Side-chain replacements in a nanobody directed at a streptococcal glycosyltransferase

The target is a glycosyltransferase family 2 protein from Streptococcus agalactiae, and the sequence used may represent a single domain. The site lies where a helix runs alongside a strand and ends in a loop. The binder is a nanobody (VHH) of 113 residues. All structures and binding outcomes described here come from computation, not measurement.

Target sequence: MSDKFSNKISVIVPLYNVEKYIINCISSLTNQTYQNIEIILIDDGSTDNSGRICKKLAQEDHRIIYLRKENGGVSSARNLGLQYATGSYIGFVDSDDYISKTMYENLLKRLLETNADIAETDFALIDNRFTKKRGKRYRKF

Starting nanobody sequence: QVQLVESGGGLVQPGRSLRLSCAASGYTFSNYAYAWYRQAPGKQRELVASIGPKGGTVYADSVKGRFTISRDNGKNTVYLQMNSLKPEDTAVYYCNVFGSGYWGQGTQVTVSS

Modelled complex:
């Protein structure tokens, strides 16, 4: 018997020189009410403390995967993240943003309730820009 | 639950090759990313290579061009082909389900003349 909240979400976070923001971003992901996530941090060749911070955070939470590549731009970082994603659902989060505590629980619940005939792709995209399109950031508590 | 058993380590001369195998037991092998780590005496464990479920790979700079990670989903096995071995490659090599607490027991690789 499958739990409708058991599906894994792979959250891909491209990052480049974001030492000032990355802790808040990752904390908003590790503190999600939906626990069945993996957090894939793709360091696009940072030269600041971003990499050191991310490695430390990955040591503290096993759901965090940190990978470093030579700088190639955000699309190349997203593409590498997709090669590592293990979840049925994909989310992209900007490394200088953060999300509300219940965002993925609510998005996945809504997706499952309204998309019972989900397409036959290898994954479903869960886009964090949903909160930005409403003109008010959902990350406020 | 995934169990990981490494094999293929040993004592070899510099310049030679070894192939490490990591046999995973579990019905979800194809859904995971895997990594090889190594730890030399007195040093921190370091990532050597990783492979995603869709075939993406990342290598440590010290092994690029010499080591190749691969996976065989039919055999539930991850491989590390190690060519042009150097004394600096001497370590215990561990297989890991990447992003998890699941580790093998390790296999010793010693490169010495």
């Amino acid at each position: 018997m499958s739990d409708k909240f058991s599906n894994k979400i792979s959250v891909i976070v491209p990052l480049y020189n974001v030492e000032k923001y990355i802790i808040n971003c990752i904390s908003s992901l590790t503190n999600q009410t939906y626990q069945n996530i993996e957090i894939i941090l793709i360091d696009d060749g940072s030269t600041d403390n971003s990499g050191r911070i991310c490695k430390k955070l990955a040591q503290e939470d096993h759901r965090i995967i940190y990978l470093r590549k030579e700088n190639g731009g955000v699309s190349s970082a997203r593409n590498l993240g997709l090669q590592y994603a293990t979840g049925s659902y994909i989310g992209f989060v900007d490394s200088d943003d953060y999300i509300s505590k219940t965002m993925y629980e609510n998005l996945l619940k809504r997706l499952l309730e309204t998309n019972a005939d989900i397409a036959e792709t290898d994954f479903a995209l869960i886009d964090n820009r949903f909160t930005k399109k409403r003109g008010k950031r959902y990350r406020k508590f | 639950q995934v169990q990981l058993v490494e094999s293929g380590g040993g004592l070899v001369q510099p310049g030679r090759s070894l192939r490490l195998s990591c046999a995973a037991s579990g019905y979800t092998f194809s859904n995971y990313a895997y990594a090889w780590y190594r730890q030399a005496p007195g040093k921190q464990r370091e990532l050597v290579a990783s492979i995603g479920p869709k075939g993406g790979t990342v290598y440590a700079d010290s092994v690029k061009g010499r080591f190749t990670i691969s996976r065989d989903n039919g055999k539930n096995t991850v491989y590390l082909q190690m060519n042009s071995l150097k004394p600096e490659d001497t370590a215990v090599y561990y297989c890991n389900v990447f992003g998890s607490g699941y580790w093998g027991q390790g296999t010793q690789v010693t490169v010495s003349s």

Residues are numbered sequentially along each chain, not by an antibody scheme. Replacements are always in the binder, and their contact partners are always in the target. Each round is compared with the parent sequence, the best design up to that point.

In the starting model, the target's Tyr84 receives hydrogen bonds from the binder's Ser50, Gly56 and Val58, all in CDR2. Beside it on the helix, the target's Gln83 pairs backbone to backbone with the binder's Lys54. Phe98, in the binder's CDR3, covers the target's Ile65 and Leu67 on the strand.

Round 1 combines Lys54→Tyr, Phe98→Arg and Ser100→Gly. Lys54 lies against Gln83, Phe98 rests on Ile65, Leu67 and Tyr84, and Ser100 only grazes His62. The modeled complex suggests that these replacements greatly loosen binding. No reliable binding arrangement emerges. Placing a charged arginine on a hydrophobic patch is a plausible cause, although the other changes may contribute.

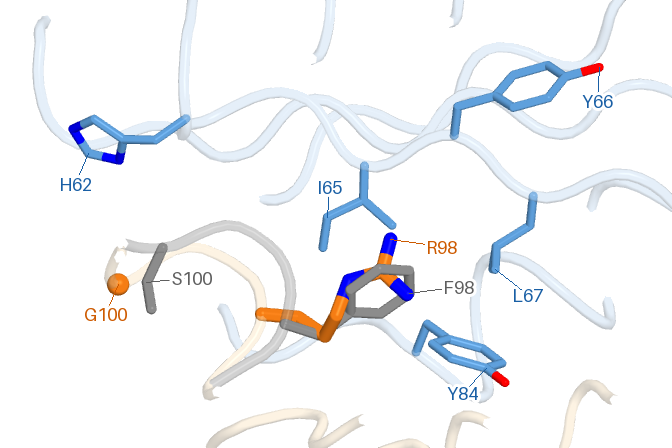
Phe98→Arg and Ser100→Gly, overlaid on the parent's pose near the target's His62, Ile65, Leu67 and Tyr84, with old side chains gray, new ones orange and target residues blue. In every panel, a dashed line is a polar contact in that particular model; only those that persist from model to model count as bonds in the text.

Round 2 makes Pro53→Ser, Lys54→Asp and Val58→Phe in CDR2. Pro53 sits on Tyr84 and Thr86, Lys54 on Gln83, and Val58 among Leu67, Leu80 and Tyr84. When this set is modeled, the complex is strongly destabilized. The variant has no dependable placement. Phenylalanine may be too large for the valine's niche, and aspartate could be repelled by the target's nearby Asp122.

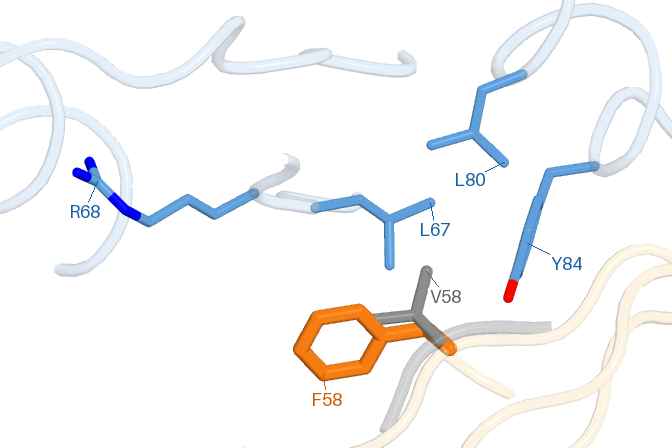
Val58→Phe, overlaid on the parent's pose, with the target's Leu67, Arg68, Leu80 and Tyr84.

Round 3 repeats Pro53→Ser and Val58→Phe, now with Lys54→Gln, so the same contacts around Gln83 and Tyr84 are involved. This variant is predicted to be a far weaker binder than the parent sequence. Its position on the target is again uncertain. Since glutamine is neutral, a negative charge at 54 cannot be the whole explanation for round 2.

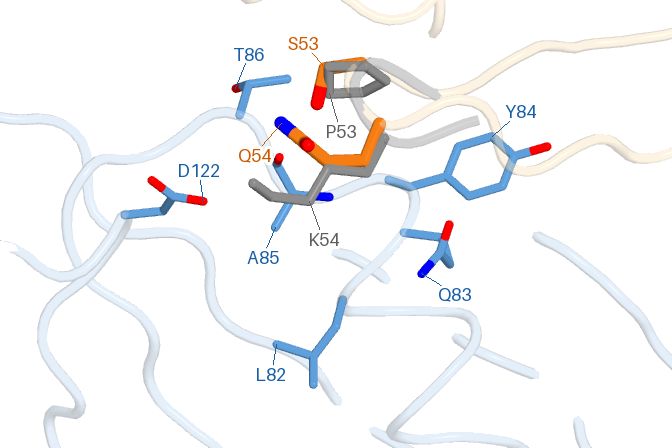
Lys54→Gln and Pro53→Ser, overlaid on the parent's pose, with the target's Leu82 to Thr86 and Asp122.

Round 4 introduces Pro53→Thr, Lys54→Asp and Val58→Ala at the same positions, which together touch Leu67, Leu80, Gln83, Tyr84 and Thr86. The computed effect on binding is a large reduction. No convincing complex forms. Alanine would leave the target's leucines less covered, but rounds 2 to 4 all remove the binder's proline and lysine too, so no single position can be blamed.

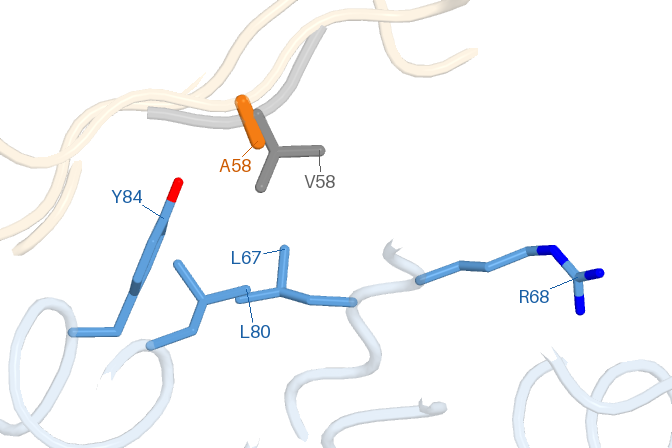
Val58→Ala, overlaid on the parent's pose, with the target's Leu67, Arg68, Leu80 and Tyr84.

Round 5 tests Ala33→Asn in CDR1, where the alanine just brushes Tyr84 and Thr86. Applied to the parent sequence, it yields a binder predicted to be tighter. Asn33 packs against Tyr84 and hydrogen bonds to its backbone. The short amide probably fills a gap while satisfying a main-chain polar group. The replacement is carried forward, and in the new model the binder's Lys54 also forms a salt bridge with the target's Asp122.

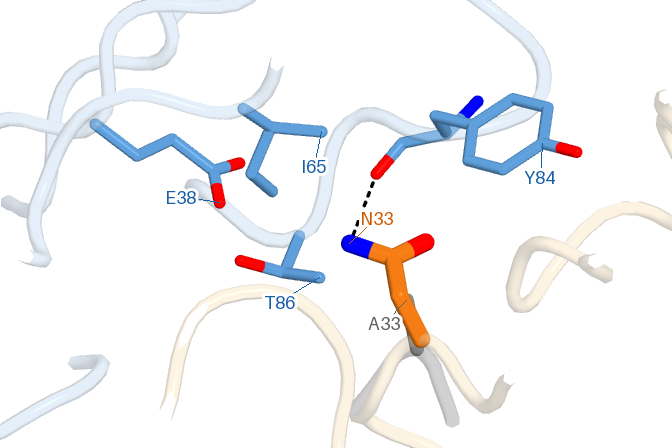
Ala33→Asn with the target's Glu38, Ile65, Tyr84 and Thr86.

Round 6 combines Gly52→Leu, Lys54→His and Gly56→Leu. Gly52 skims Gln83 and Tyr84, the backbone of Gly56 hydrogen bonds to both, and Lys54 engages Gln83 and Asp122. The replacements render the modeled binder much less adherent to the target. It finds no well-defined position. Glycines allow tight turns and close approach, so leucines could distort the loop or hold it off the helix, while histidine would likely give up the salt bridge.

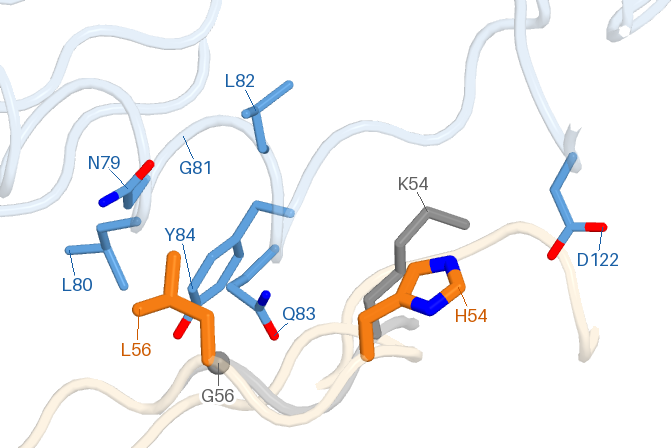
Lys54→His and Gly56→Leu, overlaid on the parent's pose, with the target's Asn79 to Tyr84 and Asp122.

Round 7 makes Thr57→Met, at a CDR2 position in marginal contact with Leu80 and Tyr84. The modeled complex suggests that binding is essentially unchanged. Met57 only brushes Tyr84, so its extra length apparently finds little to cover. The parent sequence is retained.

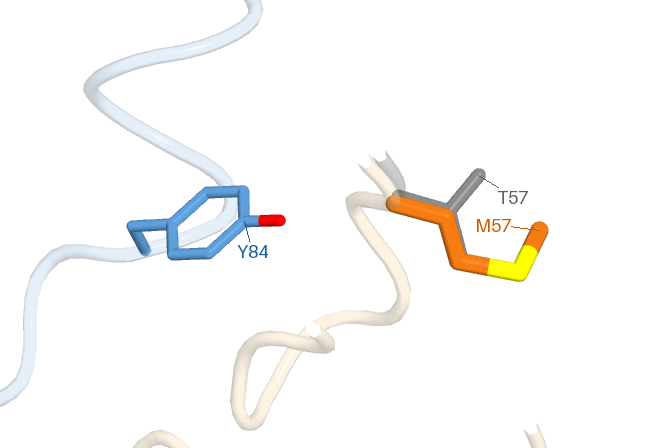
Thr57→Met beside the target's Tyr84.

Round 8 introduces Ser50→Val, Pro53→His and Lys54→Val. Ser50 packs against Tyr84 and hydrogen bonds to it through both side chain and backbone, Pro53 lies on Tyr84 and Thr86, and Lys54 reaches Gln83 and Asp122. When these are modeled, the complex is severely destabilized. Its geometry cannot be assigned reliably. The valines can supply neither the serine's hydroxyl nor the lysine's charge, and either loss could matter.

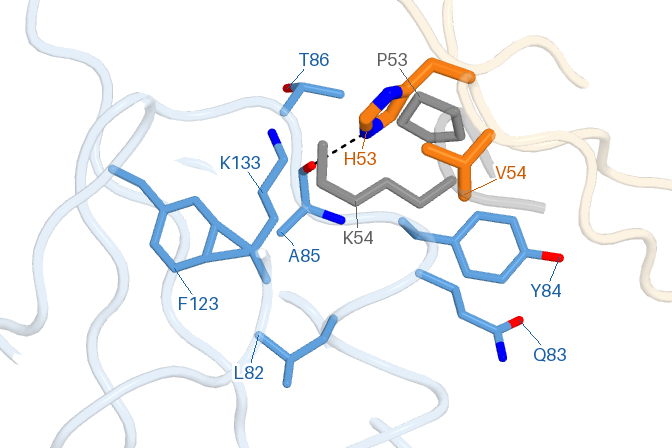
Pro53→His and Lys54→Val with the target's Leu82 to Thr86, Phe123 and Lys133.

Round 9 combines Ile51→Ala, Gly52→Asn and Val58→Gln. Ile51 and Gly52 make glancing contact with the helix at Tyr84, while Val58 fits against Leu67, Leu80 and Tyr84. The variant is expected to bind far more weakly than the parent sequence. No trustworthy placement results. A polar amide seems poorly suited to the target's leucines, although crowding at 52 or lost internal support at 51 could also be responsible.

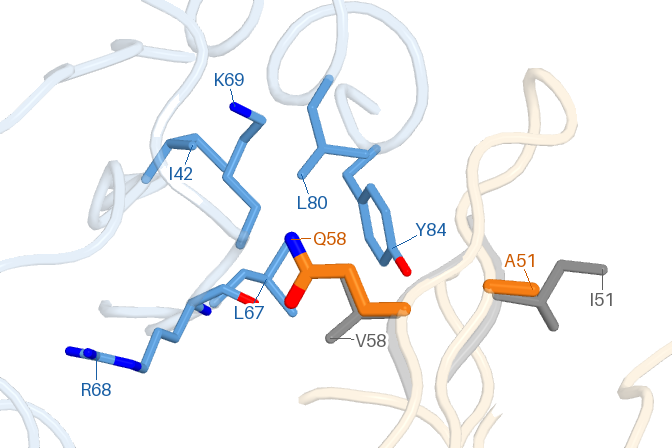
Val58→Gln and Ile51→Ala, overlaid on the parent's pose, with the target's Leu67, Arg68, Leu80 and Tyr84.

Round 10 tests Gly52→Leu alone, at a position that lightly touches Gln83 and Tyr84. The effect on predicted binding is a large reduction. The model again fails to settle on a complex, so this replacement would suffice to explain round 6. The glycine probably matters for the space it leaves or the backbone shape it permits, which would also fit the result with asparagine in round 9.

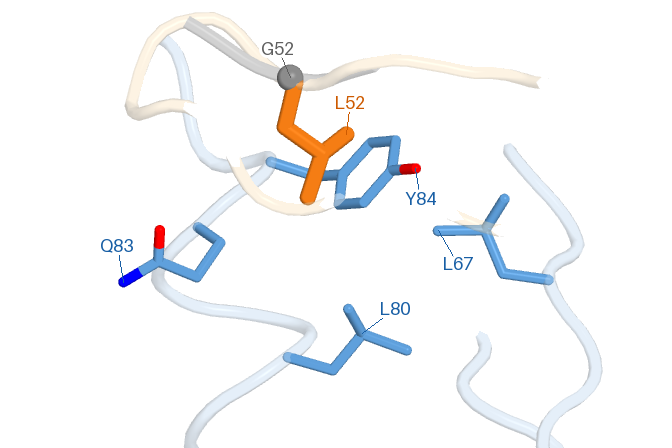
Gly52→Leu, overlaid on the parent's pose, with the target's Leu67, Leu80, Gln83 and Tyr84.

Round 11 makes Tyr32→Ile, Pro53→Ile and Lys54→Arg. Tyr32, in CDR1, lies against Phe5, Pro53 against Tyr84 and Thr86, and Lys54 against Gln83 and Asp122. Together they yield a tighter binder in the model. Ile53 covers Ala85 and Thr86 and forms a backbone hydrogen bond with Gln83, plausibly because isoleucine has the amide hydrogen that proline lacks. Arg54 keeps the lysine's interactions, adds hydrogen bonds to the backbones of Leu82 and Ala85, and packs against Phe123. Its guanidinium group is well suited to the free carbonyls at a helix end. These gains appear to outweigh the loss of contact at binder position 32 and of Val58's packing on Tyr84, though the credit cannot be divided. All three replacements are carried forward.

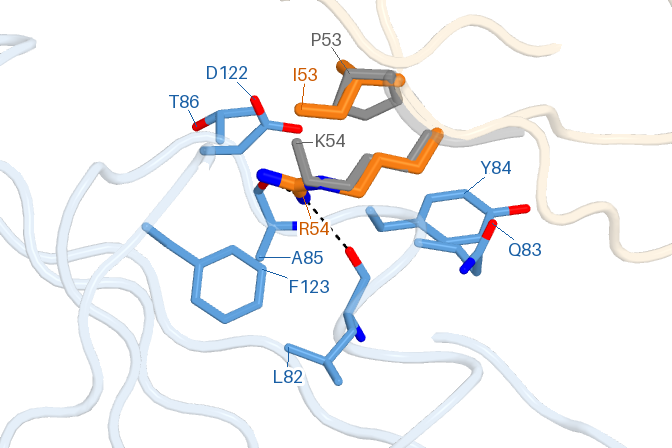
Lys54→Arg and Pro53→Ile with the target's Leu82 to Thr86, Asp122 and Phe123.

Round 12 tests Ile51→Val, where the isoleucine only skims Tyr84. The replacement leaves the modeled binder about as adherent as before. Val51 makes the same faint contact, suggesting that the missing carbon matters little at the interface. The parent sequence is kept.

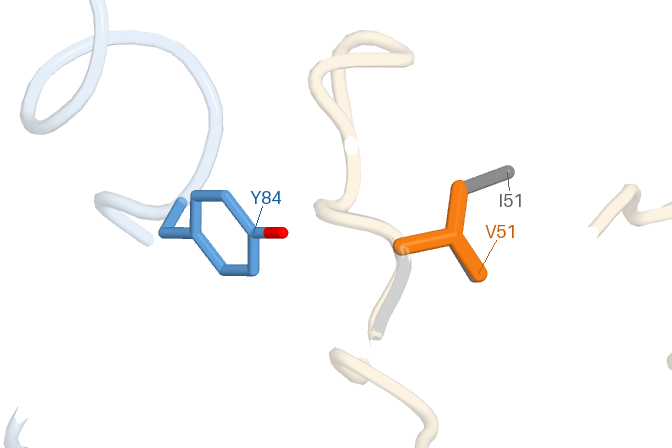
Ile51→Val beside the target's Tyr84.

Round 13 combines Gly55→Ser and Thr57→Val in CDR2 with Gly99→Ser in CDR3. All are peripheral, with Gly55 near Gln83, Thr57 near Leu80 and Tyr84, and Gly99 near His62 and Ile65. The modeled complex suggests that they loosen binding. The new side chains remain in light contact, but the binder's Arg54 loses its salt bridge with Asp122, and the backbone of Val58 loses its hydrogen bond to Tyr84. A shift in the CDR2 turn, perhaps from replacing Gly55, could account for both.

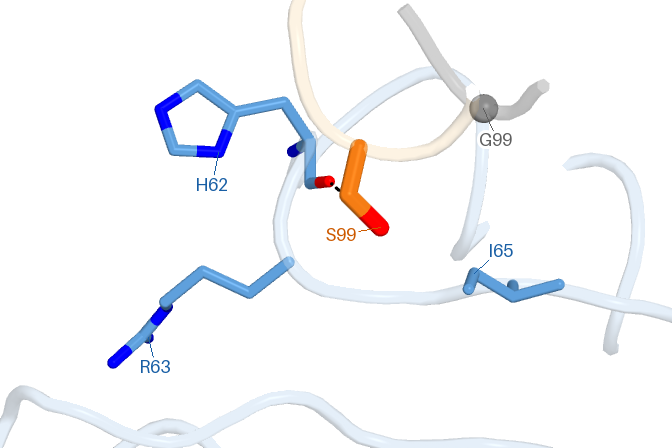
Gly99→Ser with the target's His62, Arg63 and Ile65.

Round 14 introduces Tyr27→Met, Ile32→Thr and Phe98→Leu. The two CDR1 residues have no persistent contact with the target, whereas Phe98 spans Ile65, Leu67 and Tyr84. When this set is modeled, the complex is stabilized. Met27 and Thr32 stay clear of the target, and Leu98 retains Ile65 and Tyr84 while giving up Leu67. The binder's Asn31 now packs against Thr86 and hydrogen bonds to its backbone. The benefit may therefore be indirect, through a repositioned CDR1, but no replacement is isolated. All three are carried forward.

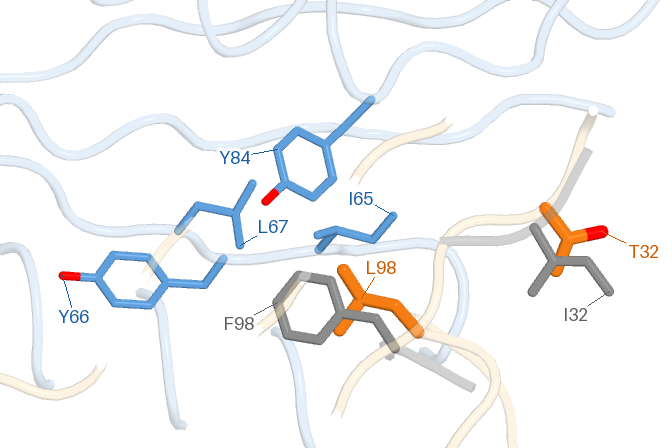
Phe98→Leu and Ile32→Thr with the target's Ile65, Tyr66, Leu67 and Tyr84.

Round 15 makes Asn31→Asp, Ile53→Gly and Arg54→Lys. Asn31 and Ile53 both rest on Thr86, and Arg54 bonds to the backbones of Leu82, Gln83 and Ala85 while touching Phe123, with no salt bridge in this parent. The variant is a weaker predicted binder than the parent sequence. The backbone bonds to Gln83 survive, but Asp31 loses the hydrogen bond to Thr86, Gly53 loses its packing, and Lys54 no longer engages Leu82, Ala85 or Phe123. Positive charge alone seems unable to reproduce arginine's contacts, although all three losses may contribute.

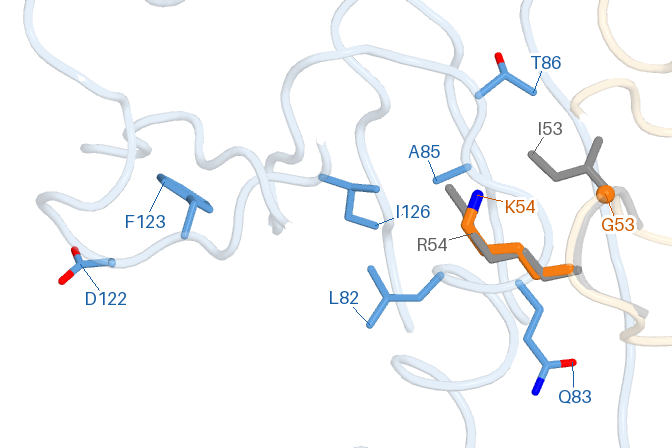
Arg54→Lys and Ile53→Gly with the target's Leu82, Gln83, Ala85, Thr86, Asp122 and Phe123.

Round 16 tests Gly99→Ser alone, where the glycine grazes His62 and Ile65. The computed effect on binding is neutral. Ser99 packs against Ile65 without evident benefit, and the parent sequence is retained. This points to the CDR2 replacements as the likelier cause in round 13, although the parent has since changed.

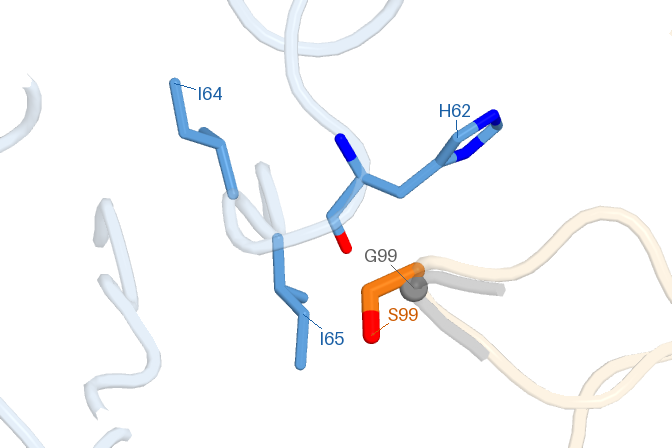
Gly99→Ser with the target's His62, Ile64 and Ile65.

Round 17 combines Asn31→His, Thr57→Ala and Gly99→Arg. Asn31 bonds to Thr86, Thr57 brushes Leu80 and Tyr84, and Gly99 lies at the edge of His62 and Ile65. The set yields a binder predicted to be roughly equivalent to the parent sequence. His31 and Ala57 preserve the earlier contacts. Arg99 hydrogen bonds to the backbones of the target's Ala58 and Ile64 and packs against Ala58 and Ile65, while the binder's Leu98 loses Ile65. Gain and loss may cancel, and the replacements are not adopted.

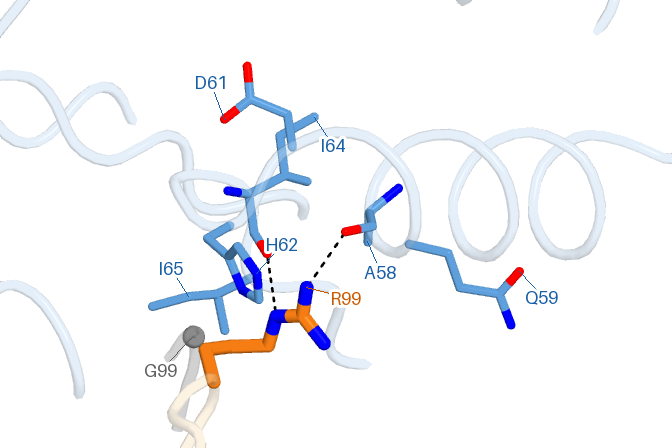
Gly99→Arg with the target's Ala58, His62, Ile64 and Ile65.

The best design is the one from round 14. It differs from the start by Tyr27→Met, Tyr32→Thr, Ala33→Asn, Pro53→Ile, Lys54→Arg and Phe98→Leu. Its interface is modeled with confidence, and it is predicted to bind far better than the starting nanobody.

Final nanobody sequence: QVQLVESGGGLVQPGRSLRLSCAASGMTFSNTNYAWYRQAPGKQRELVASIGIRGGTVYADSVKGRFTISRDNGKNTVYLQMNSLKPEDTAVYYCNVLGSGYWGQGTQVTVSS

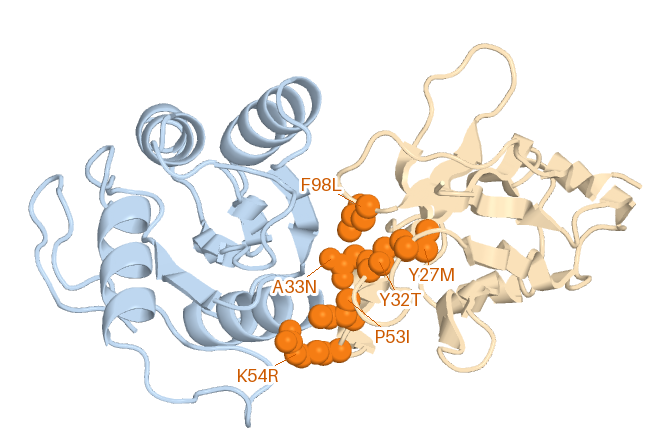
The whole final complex, with the target pale blue, the binder pale orange and side chains that differ from the start as orange spheres.

The predictions favor a binder that surrounds the target's Tyr84 and hydrogen bonds to the exposed backbone from Leu82 to Thr86. On the binder, this means asparagine at 33, asparagine or possibly histidine at 31, and arginine at 54 to reach the helix end and Phe123. The best design also keeps Ser50 and Gly56 bonded to Tyr84. Its hydrophobic contacts come from medium-sized aliphatic residues: Ile53 on the target's Thr86, Val58 on Leu67 and Leu80, and Leu98 on Ile65 and Tyr84. Binder positions 57 and 99 tolerate varied side chains without predicted gain, and 51 accepts valine.

The clearest thing to avoid is a bulky replacement for the binder's Gly52. Replacing Ser50, Gly55, Gly56 or Val58, placing a charge at 98, or using anything but arginine or lysine at 54 also accompanies weaker predicted binding, but only in combinations, so these cautions are less certain.